Researcher: The target is a curlin associated repeat-containing protein from Rhizobium.

Target sequence: MSTRTLLFSAAFALVSTAAFAGGNVSVTSQSGNGNVSAIGQVGHGNFAGIGQVGKGNYGQSIQTGRDNISATAQFGKNNQSYTTQAGRDNLSATVQFSHGNYSETTQSGKNNTSVTVQH

Starting minibinder sequence: SAEELKEYLSMLINILETIGERSNVPVPEAEPPEPNDTEEELYRKIDQATEFIVQAVAAVEEKHRRRREAGGDDDDDN

Predicted structure:
């Protein structure tokens, strides 16, 4: 097993520990051409992930508060997603597949849950 | 391409696991991408993982509902 493989494993563990220490965590993964993601986080314990595969996808997550979870996956072309969470313990998952989808999710308060699936 | 579908499937599985860990709810185990998966098999796994994400969100909502029925969520913070 290579030294680089061990280092990647350690880095993953450190990121997880930072999340439990009250920080915010953002993860962006983009594959393809012209994809754009934007994440804004104010507070602590928030998680925002945006994964994009394809062309021209736009994903945005804005979180204010505590322990909010936003997760977005876009596959295809020209998919757009906007997520805004204000409060605590809100959960939003958005899954867009194919092309030309538009999603906008706004959650305010606490313990709100949302899942959006678009083909 | 099969490689793009594998990347997307991995993203969906990470989302599913993140929901389970951070919301402290049990989530179904999705089938991971395998080196020899065809595009058809990857589409099937992607559909499954998507359905599991919907189930995971429903589990979080059920957890919130049970806490409300037990009186835990109707309190203000002071």
């Amino acid at each position: 097993m290579s030294t680089r493989t061990l280092l990647f494993s350690a880095a993953f563990a450190l990121v997880s520990t930072a999340a439990f220490a009250g920080g915010n965590v953002s993860v962006t993964s983009q594959s393809g051409n012209g994809n754009v993601s934007a994440i804004g986080q104010v507070g602590h314990g928030n998680f925002a992930g945006i994964g994009q595969v394809g062309k021209g996808n736009y994903g945005q997550s804005i979180q204010t508060g505590r322990d909010n979870i936003s997760a977005t996956a876009q596959f295809g072309k020209n998919n757009q997603s906007y997520t805004t969470q204000a409060g605590r313990d809100n959960l939003s998952a958005t899954v867009q597949f194919s092309h030309g989808n538009y999603s906008e999710t706004t959650q305010s308060g606490k313990n709100n849950t949302s899942v959006t699936v678009q083909h | 391409s099969a490689e793009e579908l594998k990347e997307y499937l991995s993203m969906l599985i990470n989302i599913l696991e993140t929901i389970g860990e951070r919301s402290n709810v049990p989530v179904p185990e999705a089938e991971p991408p395998e080196p020899n998966d065809t595009e058809e098999e990857l589409y099937r796994k992607i559909d499954q993982a998507t359905e599991f994400i919907v189930q995971a969100v429903a589990a979080v909502e059920e957890k919130h509902r049970r806490r409300r029925e037990a009186g835990g969520d109707d309190d203000d913070d002071n």

Modeller: All structures and effects on binding here are computed predictions, not measurements.

Researcher: Is the variant with R to K at position 22 of the binder an improvement over the starting baseline?

Modeller: No, it's a predicted step backward. R22, in the binder's first helix, lies against the target's F47 and I69. Lysine keeps I69, reaches target F20 and hydrogen bonds to the backbone of target S16, but leaves F47. The charge is unchanged, so arginine's advantage may be its broad, flat end, which suits an aromatic neighbour. R22 stays.

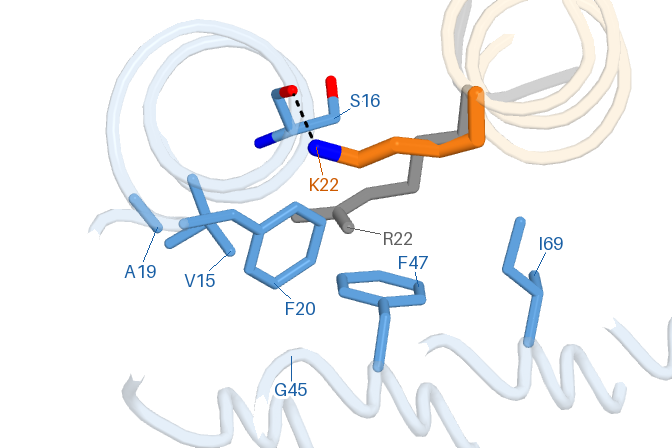
R to K at position 22, with the old side chain in gray, the new one in orange, and target residues including S16, F20, F47 and I69 in blue. These views use one predicted model apiece and draw its polar contacts as dashes; the text counts only contacts that most of the models share.

Researcher: Is E to G at position 61 bad news for binding?

Modeller: Neither good nor bad, by the prediction. In the second helix, E61 rests against target T113 and hydrogen bonds to it, whereas glycine only grazes it. That suggests the hydrogen bond adds little, as is common where water can serve as a partner instead. The baseline keeps E61.

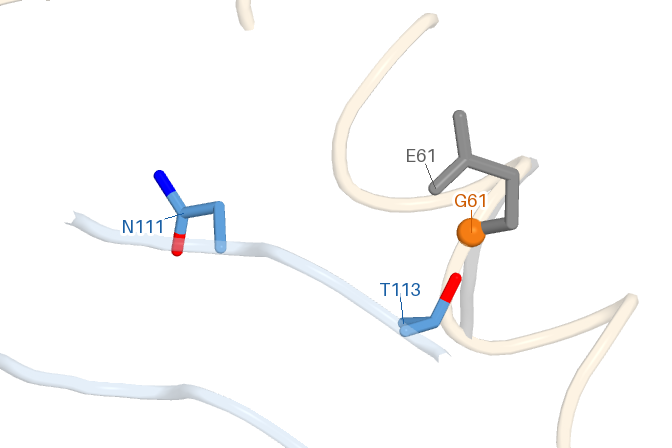
E to G at position 61, with target N111 and T113.

Researcher: How does H to K at position 64 stack up against the baseline?

Modeller: Behind it on predicted binding, so H64 stays. This second-helix histidine sits against target N111. Lysine holds that contact and adds a hydrogen bond to the backbone of target D89. Elsewhere, binder N14 meets target F12, and target T113 trades binder V60 for V57. These contacts don't clearly explain the decline.

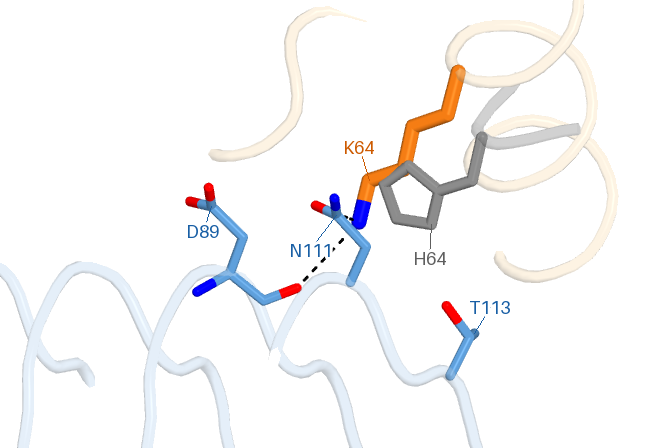
H to K at position 64, with target D89, N111 and T113.

Researcher: Does V to L at position 57 weaken or strengthen binding?

Modeller: It is predicted to weaken it greatly. V57, in the second helix, nestles against L91 and V115 on the target's strands. With leucine, the binder can't be placed reliably, so there are no new contacts to trust. Both side chains are hydrophobic, which points to fit: leucine reaches farther and may hold the helix off the sheet. The edit is dropped.

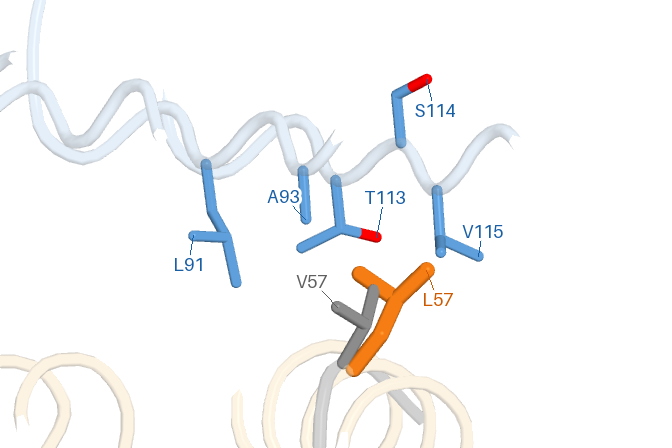
V to L at position 57, with the variant laid onto the earlier design's pose beside target L91, A93, T113 and V115.

Researcher: What would you expect I to M at position 19 to do to binding strength, if anything?

Modeller: Probably weaken it, and by a lot. I19, in the first helix, meets target L91, the same residue that binder V57 touches. The methionine variant has no dependable bound arrangement. Isoleucine's compact, branched shape may supply a fit that a longer, more flexible chain can't, so I19 remains.

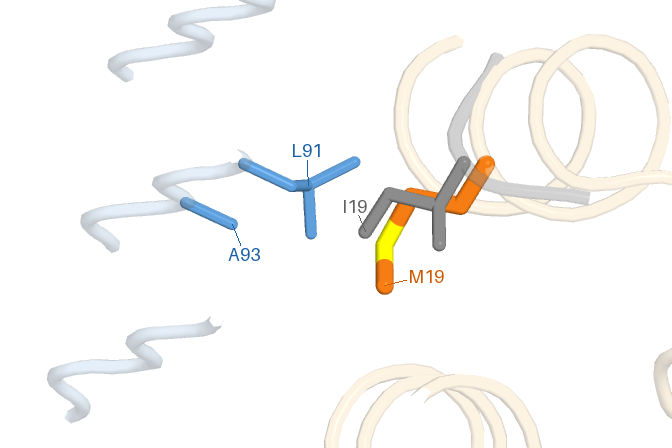
I to M at position 19, with target L91 and A93.

Researcher: How's binding affected by R to H at position 22?

Modeller: Negatively, in the prediction. Of arginine's target partners, histidine keeps I69 but loses F47. The rest of the interface shifts too: binder E7 hydrogen bonds to target S2, and binder M11 and N14 meet target F8 and S9. Meanwhile binder M11, T18 and V60 part from target S29, F47 and L91, respectively. Both replacements for R22 give up F47, which supports the idea that this contact matters. Arginine stays.

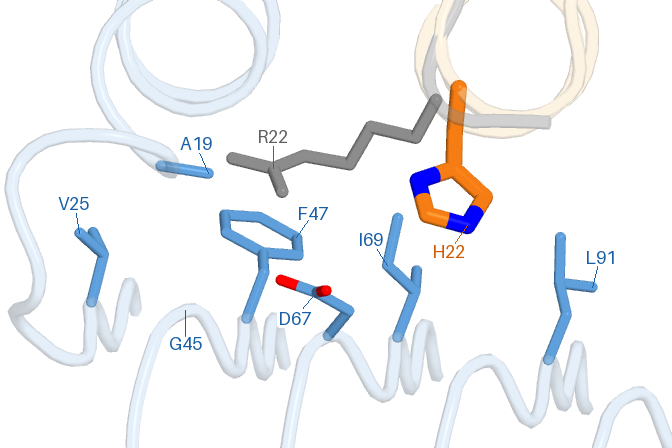
R to H at position 22, with target residues including F47, I69 and L91.

Researcher: Is Y to Q at position 8 an improvement over the baseline?

Modeller: Yes, a predicted improvement. Y8, in the first helix, spreads across target A73, Q74, F75 and F97 and hydrogen bonds to the backbone of Q96. The smaller glutamine touches target V53 and F75. Binder M11 and L12 now reach F75 as well, while binder L5 leaves it and binder Y43 leaves target F97. Perhaps accommodating tyrosine and its hydroxyl forces less favorable packing around F75. Q8 joins the baseline.

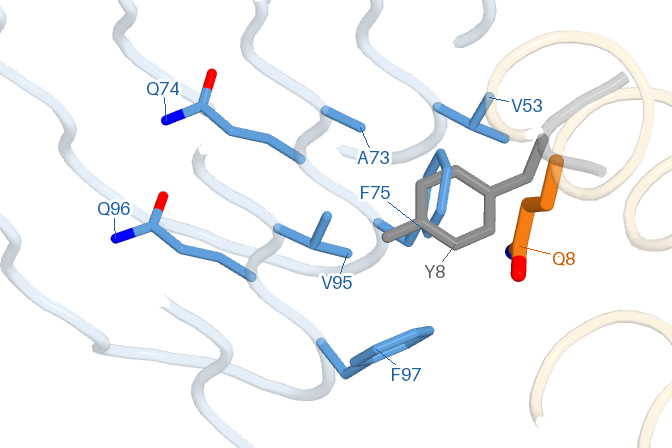
Y to Q at position 8, with target residues including V53, A73, F75, Q96 and F97.

Researcher: Is T to F at position 18 bad news for binding?

Modeller: Yes, it's expected to be. T18, in the first helix, leans on target F47. Phenylalanine keeps that and adds target F12, V15, S16 and I69, while binder M11 reaches target F8 and binder N14 touches and hydrogen bonds to target S9. However, binder R22 loses F47. The bulky ring may displace arginine from a contact worth more than the additions. T18 is kept.

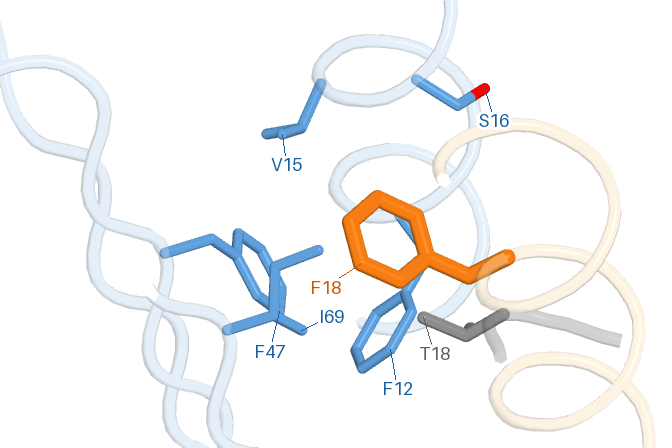
T to F at position 18, with target F12, V15, S16, F47 and I69.

Researcher: How does L to R at position 12 compare with the baseline?

Modeller: Far behind it in modelled binding. L12, in the first helix, sits against target F75 and V95, and with arginine no trustworthy placement emerges. A likely reason is the cost of pushing a long, charged side chain into a hydrophobic patch. The baseline retains L12.

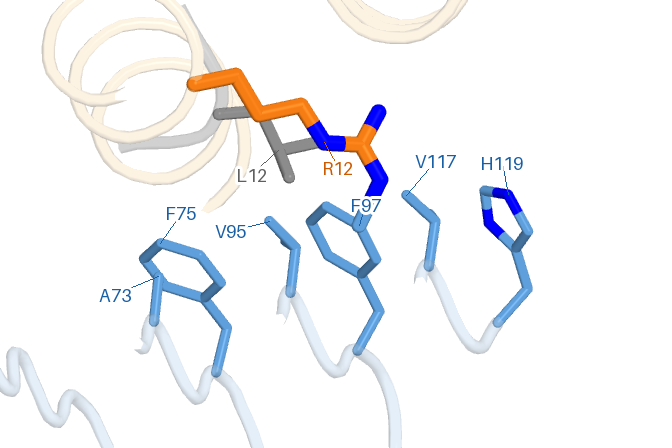
L to R at position 12, with target residues including F75, V95, F97 and V117.

Researcher: Does N to D at position 14 weaken or strengthen binding?

Modeller: Neither; predicted binding holds steady. N14, in the first helix, has no consistent partner on the target. Aspartate touches target F8, but a negative charge has little to gain from a phenyl ring, which may be why nothing comes of it. N14 stays.

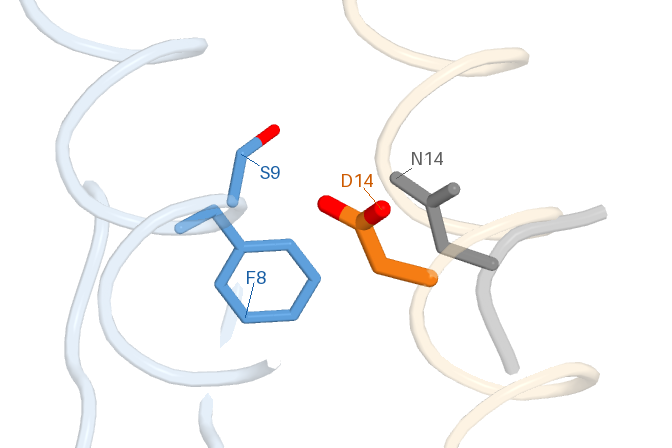
N to D at position 14, with target F8 and S9.

Researcher: What would you expect from D to Q at position 76?

Modeller: Probably no change in binding. This position is in the loop at the binder's acidic tail, and neither residue engages the target consistently. In the variant, binder D75 and D77 form salt bridges with target K110 and R88, respectively. Such pairs may be worth little on a tail that is probably mobile and exposed to water. The edit isn't carried forward.

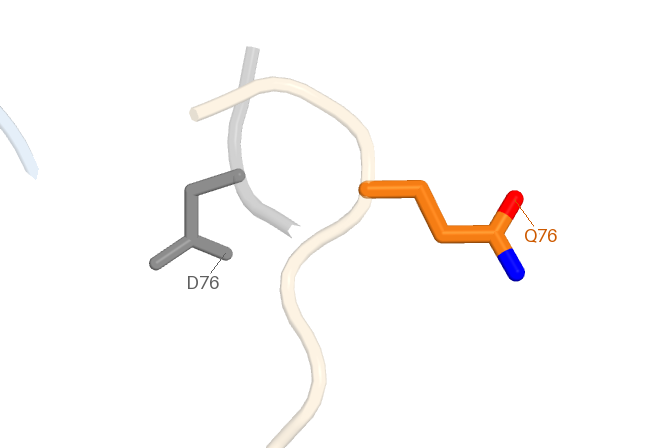
D to Q at position 76, with the old binder laid onto the new pose and no target residue near enough to draw.

Researcher: How's binding affected by M to I at position 11?

Modeller: Positively, as modelled. M11, in the first helix, touches target S29, G51, V53 and F75, while isoleucine keeps just G51 and F75. Glycine has no side chain, so the sheet at G51 plausibly offers a shallow hollow. Isoleucine may fill it snugly, with less flexibility to surrender than methionine. I11 enters the baseline alongside Q8.

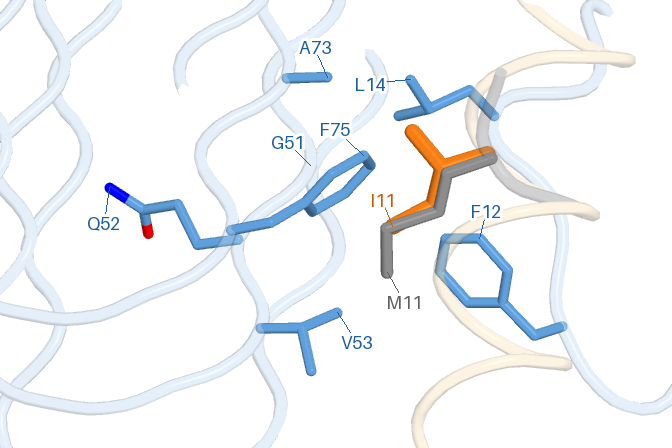
M to I at position 11, with target residues including G51, V53, A73 and F75.

Researcher: Is I to S at position 11 an improvement on that baseline?

Modeller: No, it's a large predicted step backward. Serine still touches target F75 but loses G51. Being small and polar, it probably leaves that hollow unfilled. Taken with methionine, this suggests the position needs hydrophobic bulk in a compact shape. I11 stays.

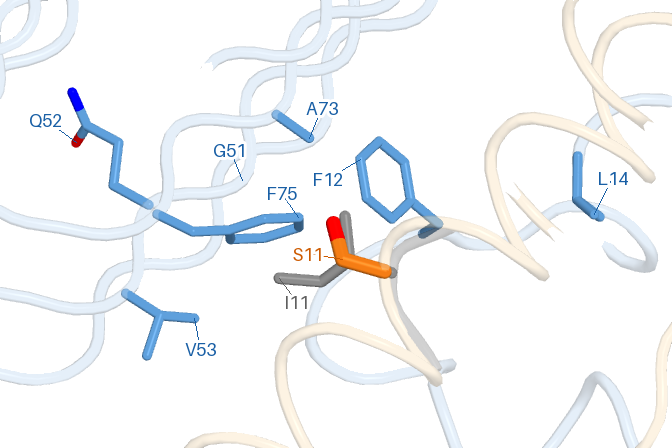
I to S at position 11, with target residues including G51, V53, A73 and F75.

Researcher: Is Q to F at position 8 bad news for binding?

Modeller: No, it's computed to be neither good nor bad. Phenylalanine keeps glutamine's target partners, V53 and F75, and adds A73, Q74, V95 and F97. Binder L5 regains target F75, while binder I11 and L12 lose it, so gains and losses may cancel. A ring is evidently tolerated here. Tyrosine's drawback could be its hydroxyl, though position 11 also differs between the two comparisons. Q8 remains.

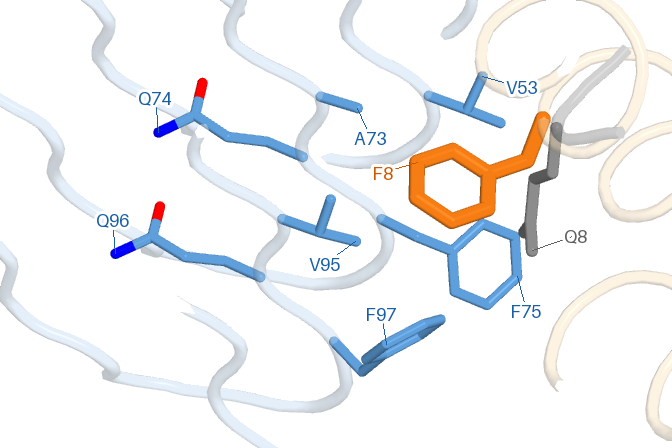
Q to F at position 8, with target residues including V53, A73, F75, V95 and F97.

Researcher: How does E to P at position 61 stack up against the baseline?

Modeller: Behind it, by the prediction. Proline still rests against target T113 but lacks glutamate's hydrogen bond. Glycine also lacks that bond without a penalty, so the likelier cause is the backbone: proline has no amide hydrogen to donate and may distort the second helix. E61 is retained.

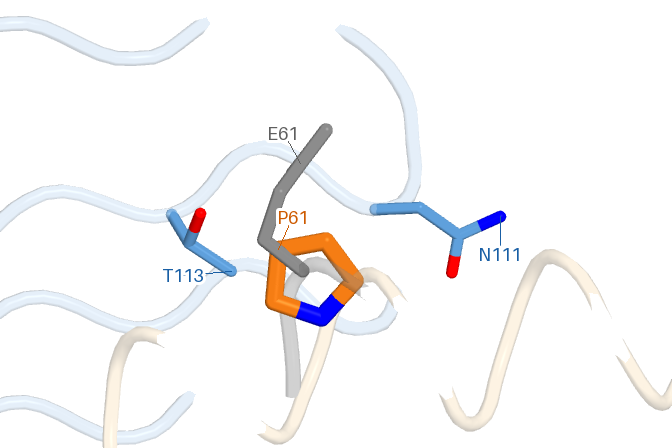
E to P at position 61, with target N111 and T113.

Researcher: Does E to I at position 4 weaken or strengthen binding?

Modeller: Neither; it's expected to stay about level. E4, near the start of the first helix, lies against target V53, and isoleucine only brushes it. Extra hydrophobicity probably earns little when so little of it meets the target. The baseline keeps E4.

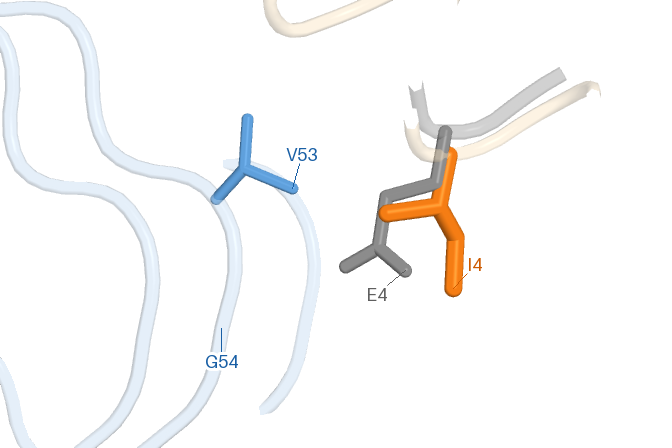
E to I at position 4, with target V53 and G54.

Researcher: Which design comes out best overall?

Modeller: The one carrying Y to Q at position 8 and M to I at position 11. Its predicted binding is far better than the starting design's, and its interface is modelled with confidence.

Final sequence: SAEELKEQLSILINILETIGERSNVPVPEAEPPEPNDTEEELYRKIDQATEFIVQAVAAVEEKHRRRREAGGDDDDDN

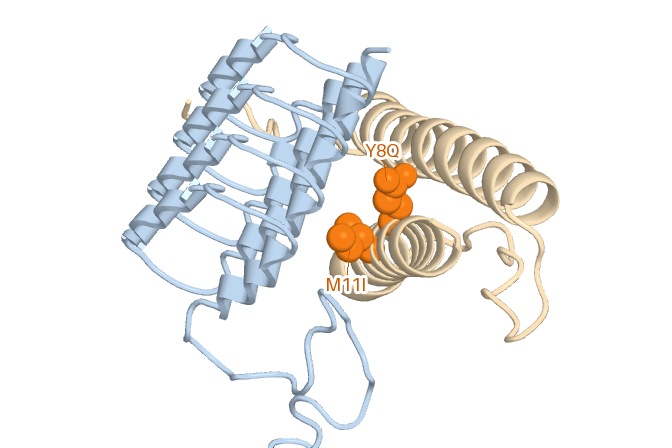
The whole final complex, with the target in pale blue, the binder in pale orange and the changed side chains, Q8 and I11, as orange spheres.

Researcher: What does this target want from a binder?

Modeller: The predictions favor two helices laying closely fitted hydrophobic side chains across the target's strands. On the first helix, that means isoleucine at 11 over target G51 and F75, leucine at 12 against F75 and V95, and isoleucine at 19 against L91. On the second, it means valine at 57 against target L91 and V115. These positions look the most sensitive, and even a swap between hydrophobic residues can be very costly.

Around that core, they favor arginine at 22 against target F47 and I69, with a small neighbour such as threonine at 18, and histidine over lysine at 64 beside target N111. At position 8, glutamine beats tyrosine, and phenylalanine does about as well as glutamine. Positions 4, 14 and 76 appear less demanding, though each has just one variant behind it, and 61 can do without its hydrogen bond.

They argue against a small polar residue at 11, a charged one such as arginine at 12, longer chains at 19 or 57, proline at 61, and edits that separate binder position 22 from target F47. Added contacts alone are a poor guide here, since both edits predicted to help leave the edited side chain touching less of the target.